Interviewer: How does an antibody grip a helical surface that mixes aromatic rings and small hydrophobic patches with charged arginines? That is the problem posed by this hemerythrin-like domain-containing protein from Sphingomonas.

The target sequence is: MRALMQEHRALCEAPSPDSQALGHIRWRLAHCSRQRMTFLHDVVFAAAERHADVPGAADMLSYKAALPAYRQRISTFLARWPMDAIIAEWNLYRAESARFRPQIHRMLQTEDLFLSRLESGLATSGRIEPQRPTIALQAR

The starting antibody Fv is: VH: QVQLVESGGNVVQPGRSLRLSCTASGFTFSSYTMHWVRQAPDKGLEWVAIISYNGGMNFYADSVKGRFTISRDNSKDTLYLQMNSLRAEDTAVYYCAKDLEALDYSGVMDVWGQGTTVTVSS VL: DIQMTQSPSTLSASVGDRVTITCRASQSINKELAWYQQKPGKAPKLLIYKASTLQSGVPSRFSGSGSGTEFTLTISGLQPDDFATYYCQQSRDGFTFGQGTKVEIK

The two are predicted to dock like this:
Amino acid sequence: MRALMQEHRALCEAPSPDSQALGHIRWRLAHCSRQRMTFLHDVVFAAAERHADVPGAADMLSYKAALPAYRQRISTFLARWPMDAIIAEWNLYRAESARFRPQIHRMLQTEDLFLSRLESGLATSGRIEPQRPTIALQAR
Amino acid sequence: QVQLVESGGNVVQPGRSLRLSCTASGFTFSSYTMHWVRQAPDKGLEWVAIISYNGGMNFYADSVKGRFTISRDNSKDTLYLQMNSLRAEDTAVYYCAKDLEALDYSGVMDVWGQGTTVTVSS
Amino acid sequence: DIQMTQSPSTLSASVGDRVTITCRASQSINKELAWYQQKPGKAPKLLIYKASTLQSGVPSRFSGSGSGTEFTLTISGLQPDDFATYYCQQSRDGFTFGQGTKVEIK
Repeated sequence: MRALMQEHRALCEAPSPDSQALGHIRWRLAHCSRQRMTFLHDVVFAAAERHADVPGAADMLSYKAALPAYRQRISTFLARWPMDAIIAEWNLYRAESARFRPQIHRMLQTEDLFLSRLESGLATSGRIEPQRPTIALQAR
Repeated sequence: QVQLVESGGNVVQPGRSLRLSCTASGFTFSSYTMHWVRQAPDKGLEWVAIISYNGGMNFYADSVKGRFTISRDNSKDTLYLQMNSLRAEDTAVYYCAKDLEALDYSGVMDVWGQGTTVTVSS
Repeated sequence: DIQMTQSPSTLSASVGDRVTITCRASQSINKELAWYQQKPGKAPKLLIYKASTLQSGVPSRFSGSGSGTEFTLTISGLQPDDFATYYCQQSRDGFTFGQGTKVEIK
């Protein structure tokens, strides 16, 4: 997610829109966000609900409750900016993207923090969930 | 009931332009992401382009990137494909297709039009 | 880029046969795979999505399985209406189709 946001920011620093590159990176951001939501719901939130007494579980479940409002803000921003609008109002799009970007970074920082707390709490409590693809790759 | 009808296919020379249309009926067009998919004669299916339900995002296959533009007019329930700098390898039946997921996308195409034929030849 | 490889390319079968078509992804696509049926001169028709979910109105003799990189479409008790070309399609990263499997009358 963060690497894709950097690519989008770099495109927004250009004096004119590269509509094809913008279309590509915006689609990849949405796709990556979709993959994150599936992982959060299927793995992370499910583990927090199964182990609600573990340190970090309450934080993670509060993050789950906040997600619909965050997703609504992202949806509203995307609906405001179809490609023809981006091309026609490039400087406004750049400015609005720059104001929106810190909100996404704060959300990702909160997610990382709460993930770290939950992982630590599960490990300390002896309640390890089978999870990382890295672990699966190492088990060869 | 749910129906997609493509139009605008023609026989054209290489380097020319062509605009395809796809008219939707029987569903709330503005709620659904749309795709273009093509099929060359006696060949398989090739995905071409996607546009989100509100037009906010689009993406293209590498084979058409820079030459084709997907667009939509939600007030007319119509999807478009502008094809510039046409090549012989663009010869195909072009289908429009509805994404399964409302207000998002899945990449799964549950309703297809019957197609419109584009022939690019000298 | 995620490449999709189907096998076999062509399959001859009789009515009543059990037919299995395999689709392999070049990298994991989890369960983000769909199967389509196409008859000559007609548009594709969605059969299965999410690897194993049957689309509404599709006969129960069609089933799908798999996860990760290997997937199968199975037709139990092949009917005359099932002679067609079948395509798999991934939606994990891009929207790549397999090259197709033609099911013919033996």

Designer: It needs shapes that fit the rings and partners for the polar groups. All structures and outcomes here are computed from modelled interfaces, not measured. H: and L: mark the antibody's heavy and light chains, and target residues have no prefix. Numbering runs sequentially along each chain.

Interviewer: At the start, H:Y105 hydrogen-bonds to H31 and, through a backbone bond, R34. H:N54 grazes L78, A79 and P82, and L:D93 grazes H31. Does H:N54D/H:Y105D/L:D93P make the binder stickier?

Designer: No, it is predicted to be far less sticky, with no reliable pose. Losing the tyrosine ring may matter, but the replacements can't be separated.

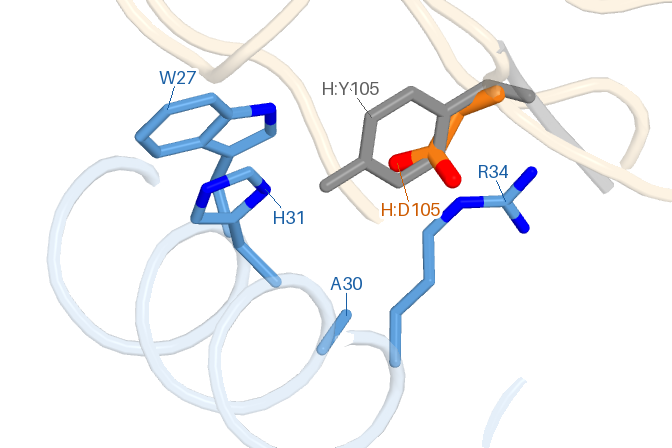
H:Y105D overlaid on the earlier pose near W27, H31 and R34, with the old side chain gray, the new one orange and target residues blue. Dashes in these pictures mark polar contacts in a single prediction; the text follows the consensus of the predictions, so the two can differ.

Interviewer: H:G56 makes a backbone hydrogen bond to R26, and H:D104 a salt bridge with R34. Is H:G56Y/H:D104E likely to strengthen binding?

Designer: No, it probably weakens it greatly, and no dependable pose emerges. Tyrosine may crowd the glycine's space, or the longer acid may misplace its charge.

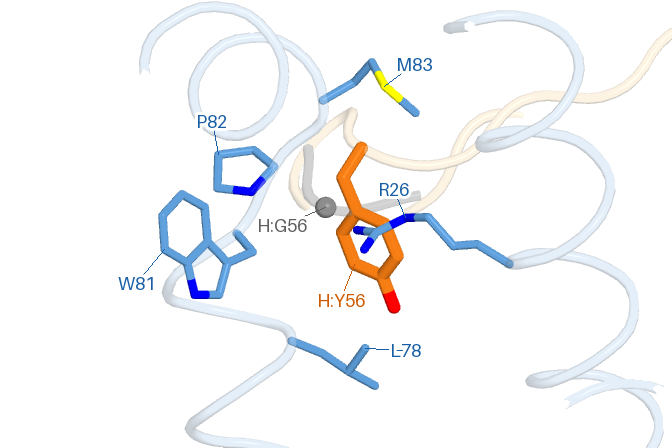
H:G56Y beside R26, L78, W81, P82 and M83.

Interviewer: H:G55 bonds backbone to backbone with M83. Would you call H:G55I stronger or weaker?

Designer: Weaker, by prediction, and its placement is uncertain. Glycine allows backbone angles that a branched residue resists, which may matter in this loop.

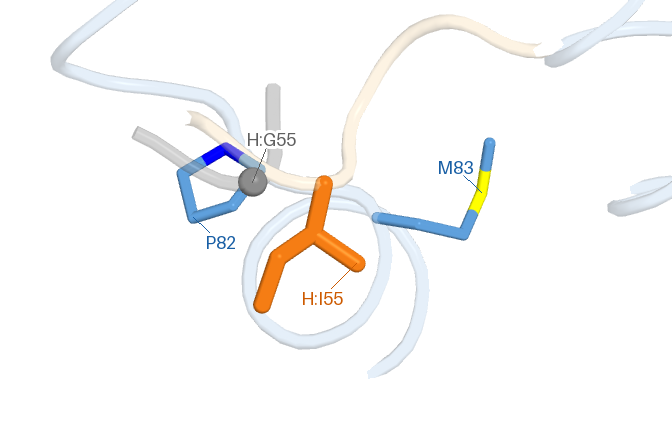
H:G55I beside P82 and M83.

Interviewer: H:Y53 only brushes S75. Does H:Y53E/H:G55T, which also replaces that glycine by M83, make it stickier?

Designer: No, far less sticky in the model, again without a trustworthy pose. Threonine branches like isoleucine, so the same explanation fits, though the glutamate may contribute.

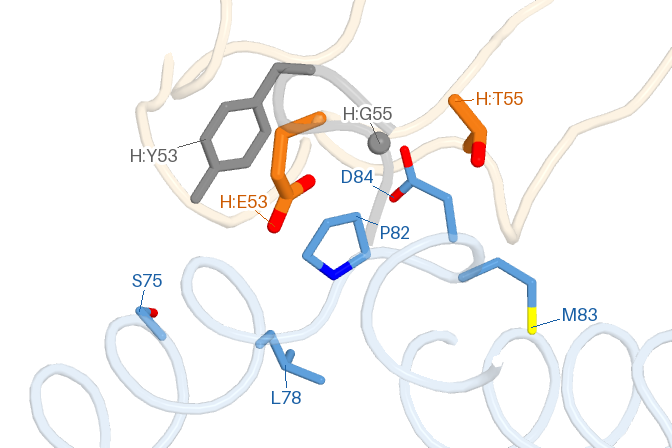
H:Y53E/H:G55T near S75, L78, P82 and M83.

Interviewer: H:M57 rests on R26, W27 and A30, H:F59 on H24 and W27, and H:N54 skims the L78 region. Is H:N54H/H:M57I/H:F59W likely to strengthen binding?

Designer: Yes, likely, and it becomes the best design so far. H:H54 packs against S75, L78 and A79, H:I57 adds L78, and H:W59 adds G23. Hydrogen bonds also appear from H:Y53 to S75 and from the L:S91 backbone to R34. Fuller coverage of both helices plausibly explains the gain, though no replacement can claim it alone.

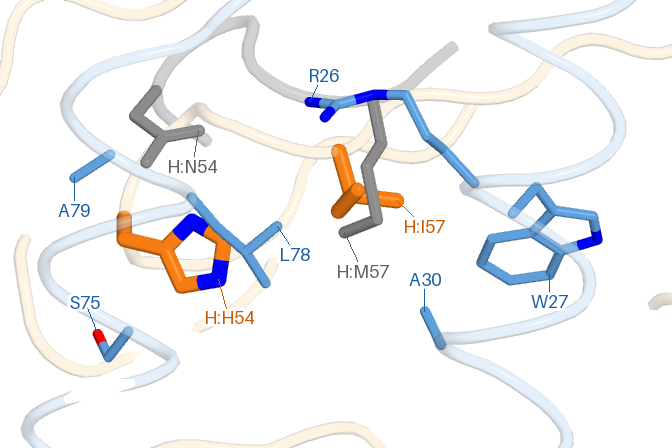
H:N54H/H:M57I among R26, W27, A30, S75, L78 and A79.

Interviewer: Now H:Y53 bonds to S75, H:Y105 lies against W27 and R34 while bonding to H31, and H:S106 grazes R34. Is H:Y53S/H:Y105E/H:S106L stronger or weaker?

Designer: Weaker, as modelled. H:S53 has no lasting contact, H:E105 keeps W27 and a backbone bond to H31 but stops packing on R34, and H:L106 contributes little. Contacts appear at Q20 and M83, while H:I50 leaves W27 and the light chain loses bonds to H31 and R34. The antibody seems to shift without its tyrosines.

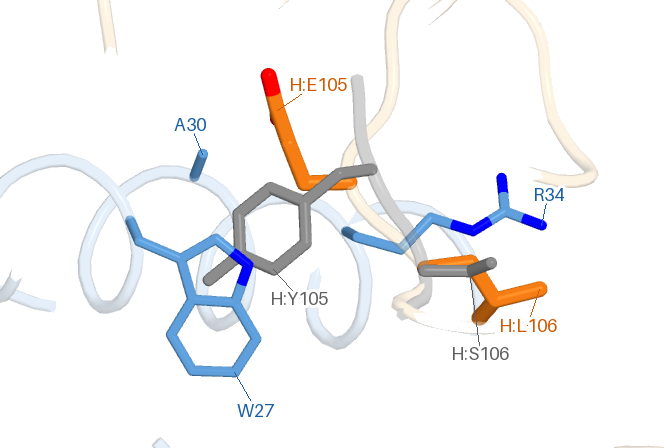
H:Y105E/H:S106L near W27, A30 and R34, with the old binder overlaid on the new pose.

Interviewer: H:W59 covers G23, H24 and W27, H:Y53 still bonds to S75, and L:D93 brushes H31. Does H:Y53G/H:W59S/L:D93N make it stickier?

Designer: No, the prediction is far less sticky. H:G53 loses S75, and H:S59 retains only W27. New hydrogen bonds form to W27, H31 and Q35, but apparently cannot repay the lost aromatic surface.

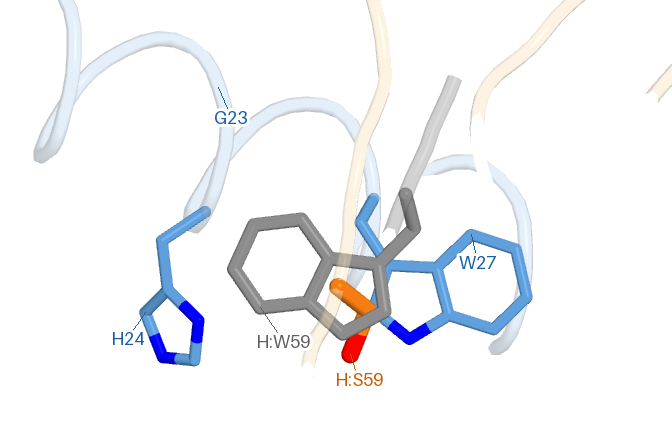
H:W59S beside G23, H24 and W27.

Interviewer: H:N58 has no regular target contact, and L:S91 makes its backbone bond to R34. Is H:N58T/L:S91T likely to strengthen binding?

Designer: Yes, likely, so both are carried forward. H:T58 just reaches W27, and L:T91 keeps its bond. R34 gains hydrogen bonds from H:Y105 and the L:R92 backbone, while L:D93 settles against H31. The threonines may help indirectly by steadying their loops.

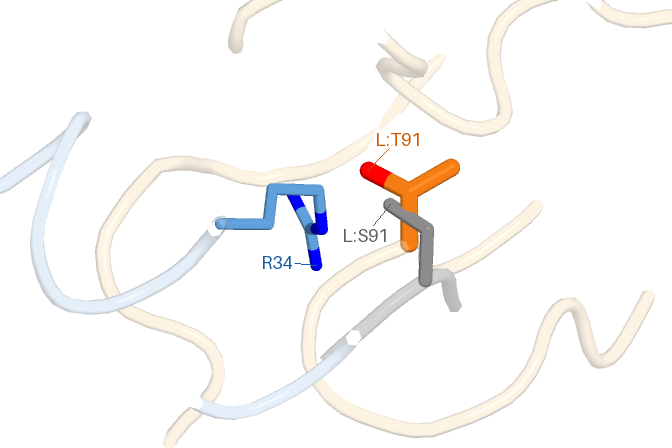
L:S91T beside R34.

Interviewer: H:Y105 now packs against W27 and R34 and bonds to H31 and R34, with L:D93 resting on H31. Is H:Y105W/L:D93Q stronger or weaker?

Designer: Neither; it is predicted to be comparable, so the best design so far stands. H:W105 spreads over W27, A30, H31 and R34, while L:Q93 only skims H31. R34 loses its salt bridge with L:E32 and its bonds to L:T91 and L:R92. Extra packing may offset those polar losses.

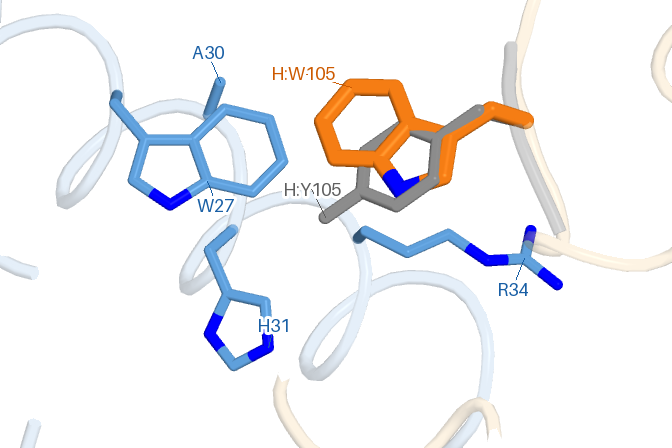
H:Y105W among W27, A30, H31 and R34.

Interviewer: H:L103 makes a backbone bond to R71, H:Y105 retains those contacts, and H:S106 grazes R34. Does H:L103P/H:Y105N/H:S106F make it stickier?

Designer: No, it is expected to be far less sticky, and no credible pose is found. Proline could distort the loop, and asparagine cannot cover what a ring does.

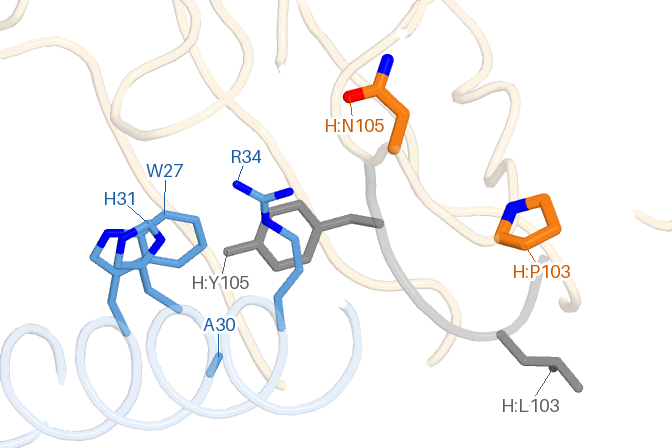
H:L103P/H:Y105N overlaid on the earlier pose near W27, A30, H31 and R34.

Interviewer: H:I57 sits against R26, W27 and L78, and H:L103 bonds to R71. Is H:I57P/H:L103F likely to strengthen binding?

Designer: No, it probably weakens it sharply. H:P57 loses L78, and H:F103 disengages. H:T58 gains a backbone bond to G23, but H:G56 loses R26, H:H54 loses S75, and H:Y105 loses its bond to R34. Proline may be reshaping CDR-H2, although the phenylalanine could share the blame.

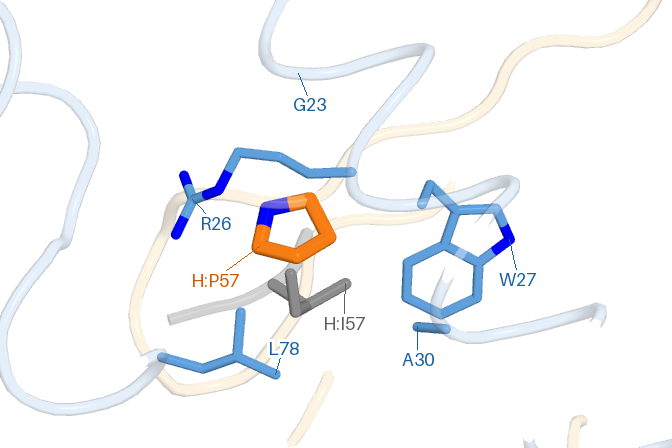
H:I57P near G23, R26, W27, A30 and L78.

Interviewer: H:S52 makes no consistent contact with the target. Is H:S52L stronger or weaker?

Designer: Stronger, by prediction, making it the best design so far. Leucine lightly touches W27 and A30, while the hydrogen bonds from H:Y53 to S75 and H:Y105 to R34 disappear. It may fill a hydrophobic gap, but the contacts don't clearly explain the gain.

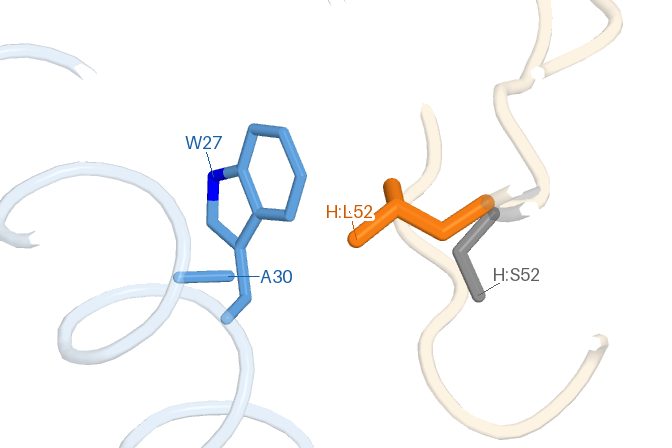
H:S52L beside W27 and A30.

Interviewer: H:H54 lies against S75, L78 and A79. Does H:H54D make it stickier?

Designer: No, less sticky in the model. Aspartate bonds to S75 and keeps A79 but gives up L78. H:Y53 regains its S75 bond and H:I57 reaches A30, while L:T91 loses R34. This largely nonpolar patch probably suits a ring better than a small charged group.

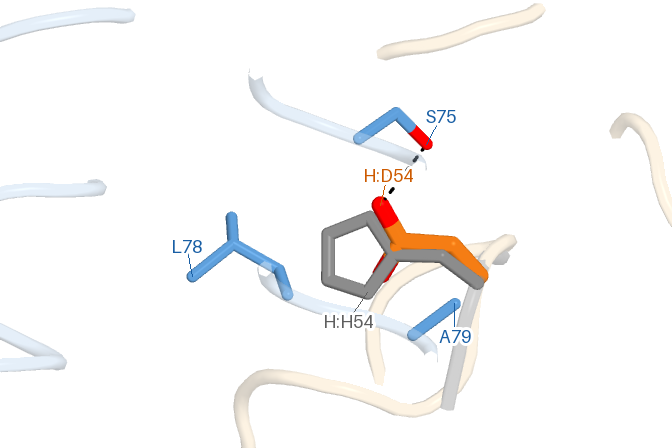
H:H54D beside S75, L78 and A79.

Interviewer: H:I50 packs against W27, and H:Y105 against W27 and R34, with a bond to H31. Is H:I50T/H:Y105E likely to strengthen binding?

Designer: No, it probably weakens it greatly. H:T50 still meets W27, but H:E105 holds only R34, through packing and a backbone bond. L:T91 loses R34, though H:L52 presses closer to W27 and H:Y53 bonds to S75. An acid beside arginine seems a poor trade for the ring, and the smaller threonine may add to the cost.

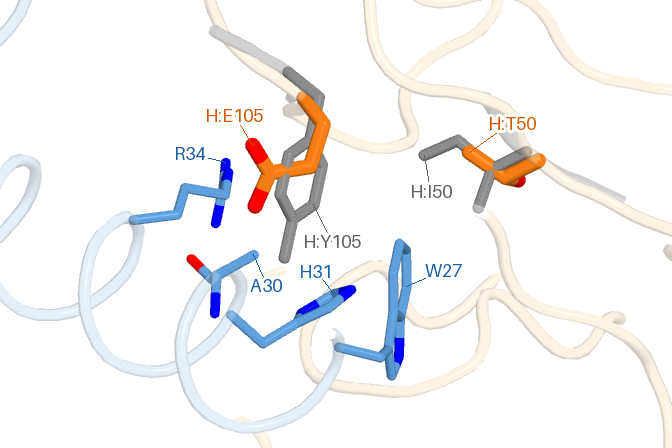
H:I50T/H:Y105E near W27, A30, H31 and R34.

Interviewer: Which design comes out best overall?

Designer: The one carrying H:S52L/H:N54H/H:M57I/H:N58T/H:F59W/L:S91T. It is predicted to bind far better than the start, with a confidently modelled interface.

Its sequence is: VH: QVQLVESGGNVVQPGRSLRLSCTASGFTFSSYTMHWVRQAPDKGLEWVAIILYHGGITWYADSVKGRFTISRDNSKDTLYLQMNSLRAEDTAVYYCAKDLEALDYSGVMDVWGQGTTVTVSS VL: DIQMTQSPSTLSASVGDRVTITCRASQSINKELAWYQQKPGKAPKLLIYKASTLQSGVPSRFSGSGSGTEFTLTISGLQPDDFATYYCQQTRDGFTFGQGTKVEIK

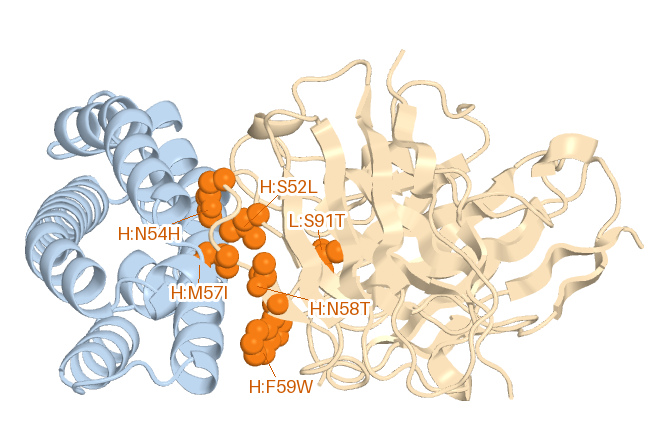
The final complex, with the target pale blue, the binder pale orange and side chains that differ from the start as orange spheres.

Interviewer: What does this target want from a binder?

Designer: The predictions favor hydrophobic and aromatic cover around W27, supplied by H:I50, H:I57, H:W59, H:Y105 and L:F95, with H:L52 at the edge. They favor a ring at H:54 against S75, L78 and A79, with H:Y53 alongside, and a large aromatic at H:105.

The arginines take polar partners. R34 meets L:E32 and the backbone of L:T91 and L:R92, R71 meets H:D104 and the H:L103 backbone, and R26 meets the H:G56 backbone.

The clearest things to avoid are isoleucine at H:55 and aspartate at H:54. Combined replacements also argue, less directly, against bulk at H:56, proline at H:57 or H:103, and trading interface rings for small or acidic residues, even when new hydrogen bonds appear.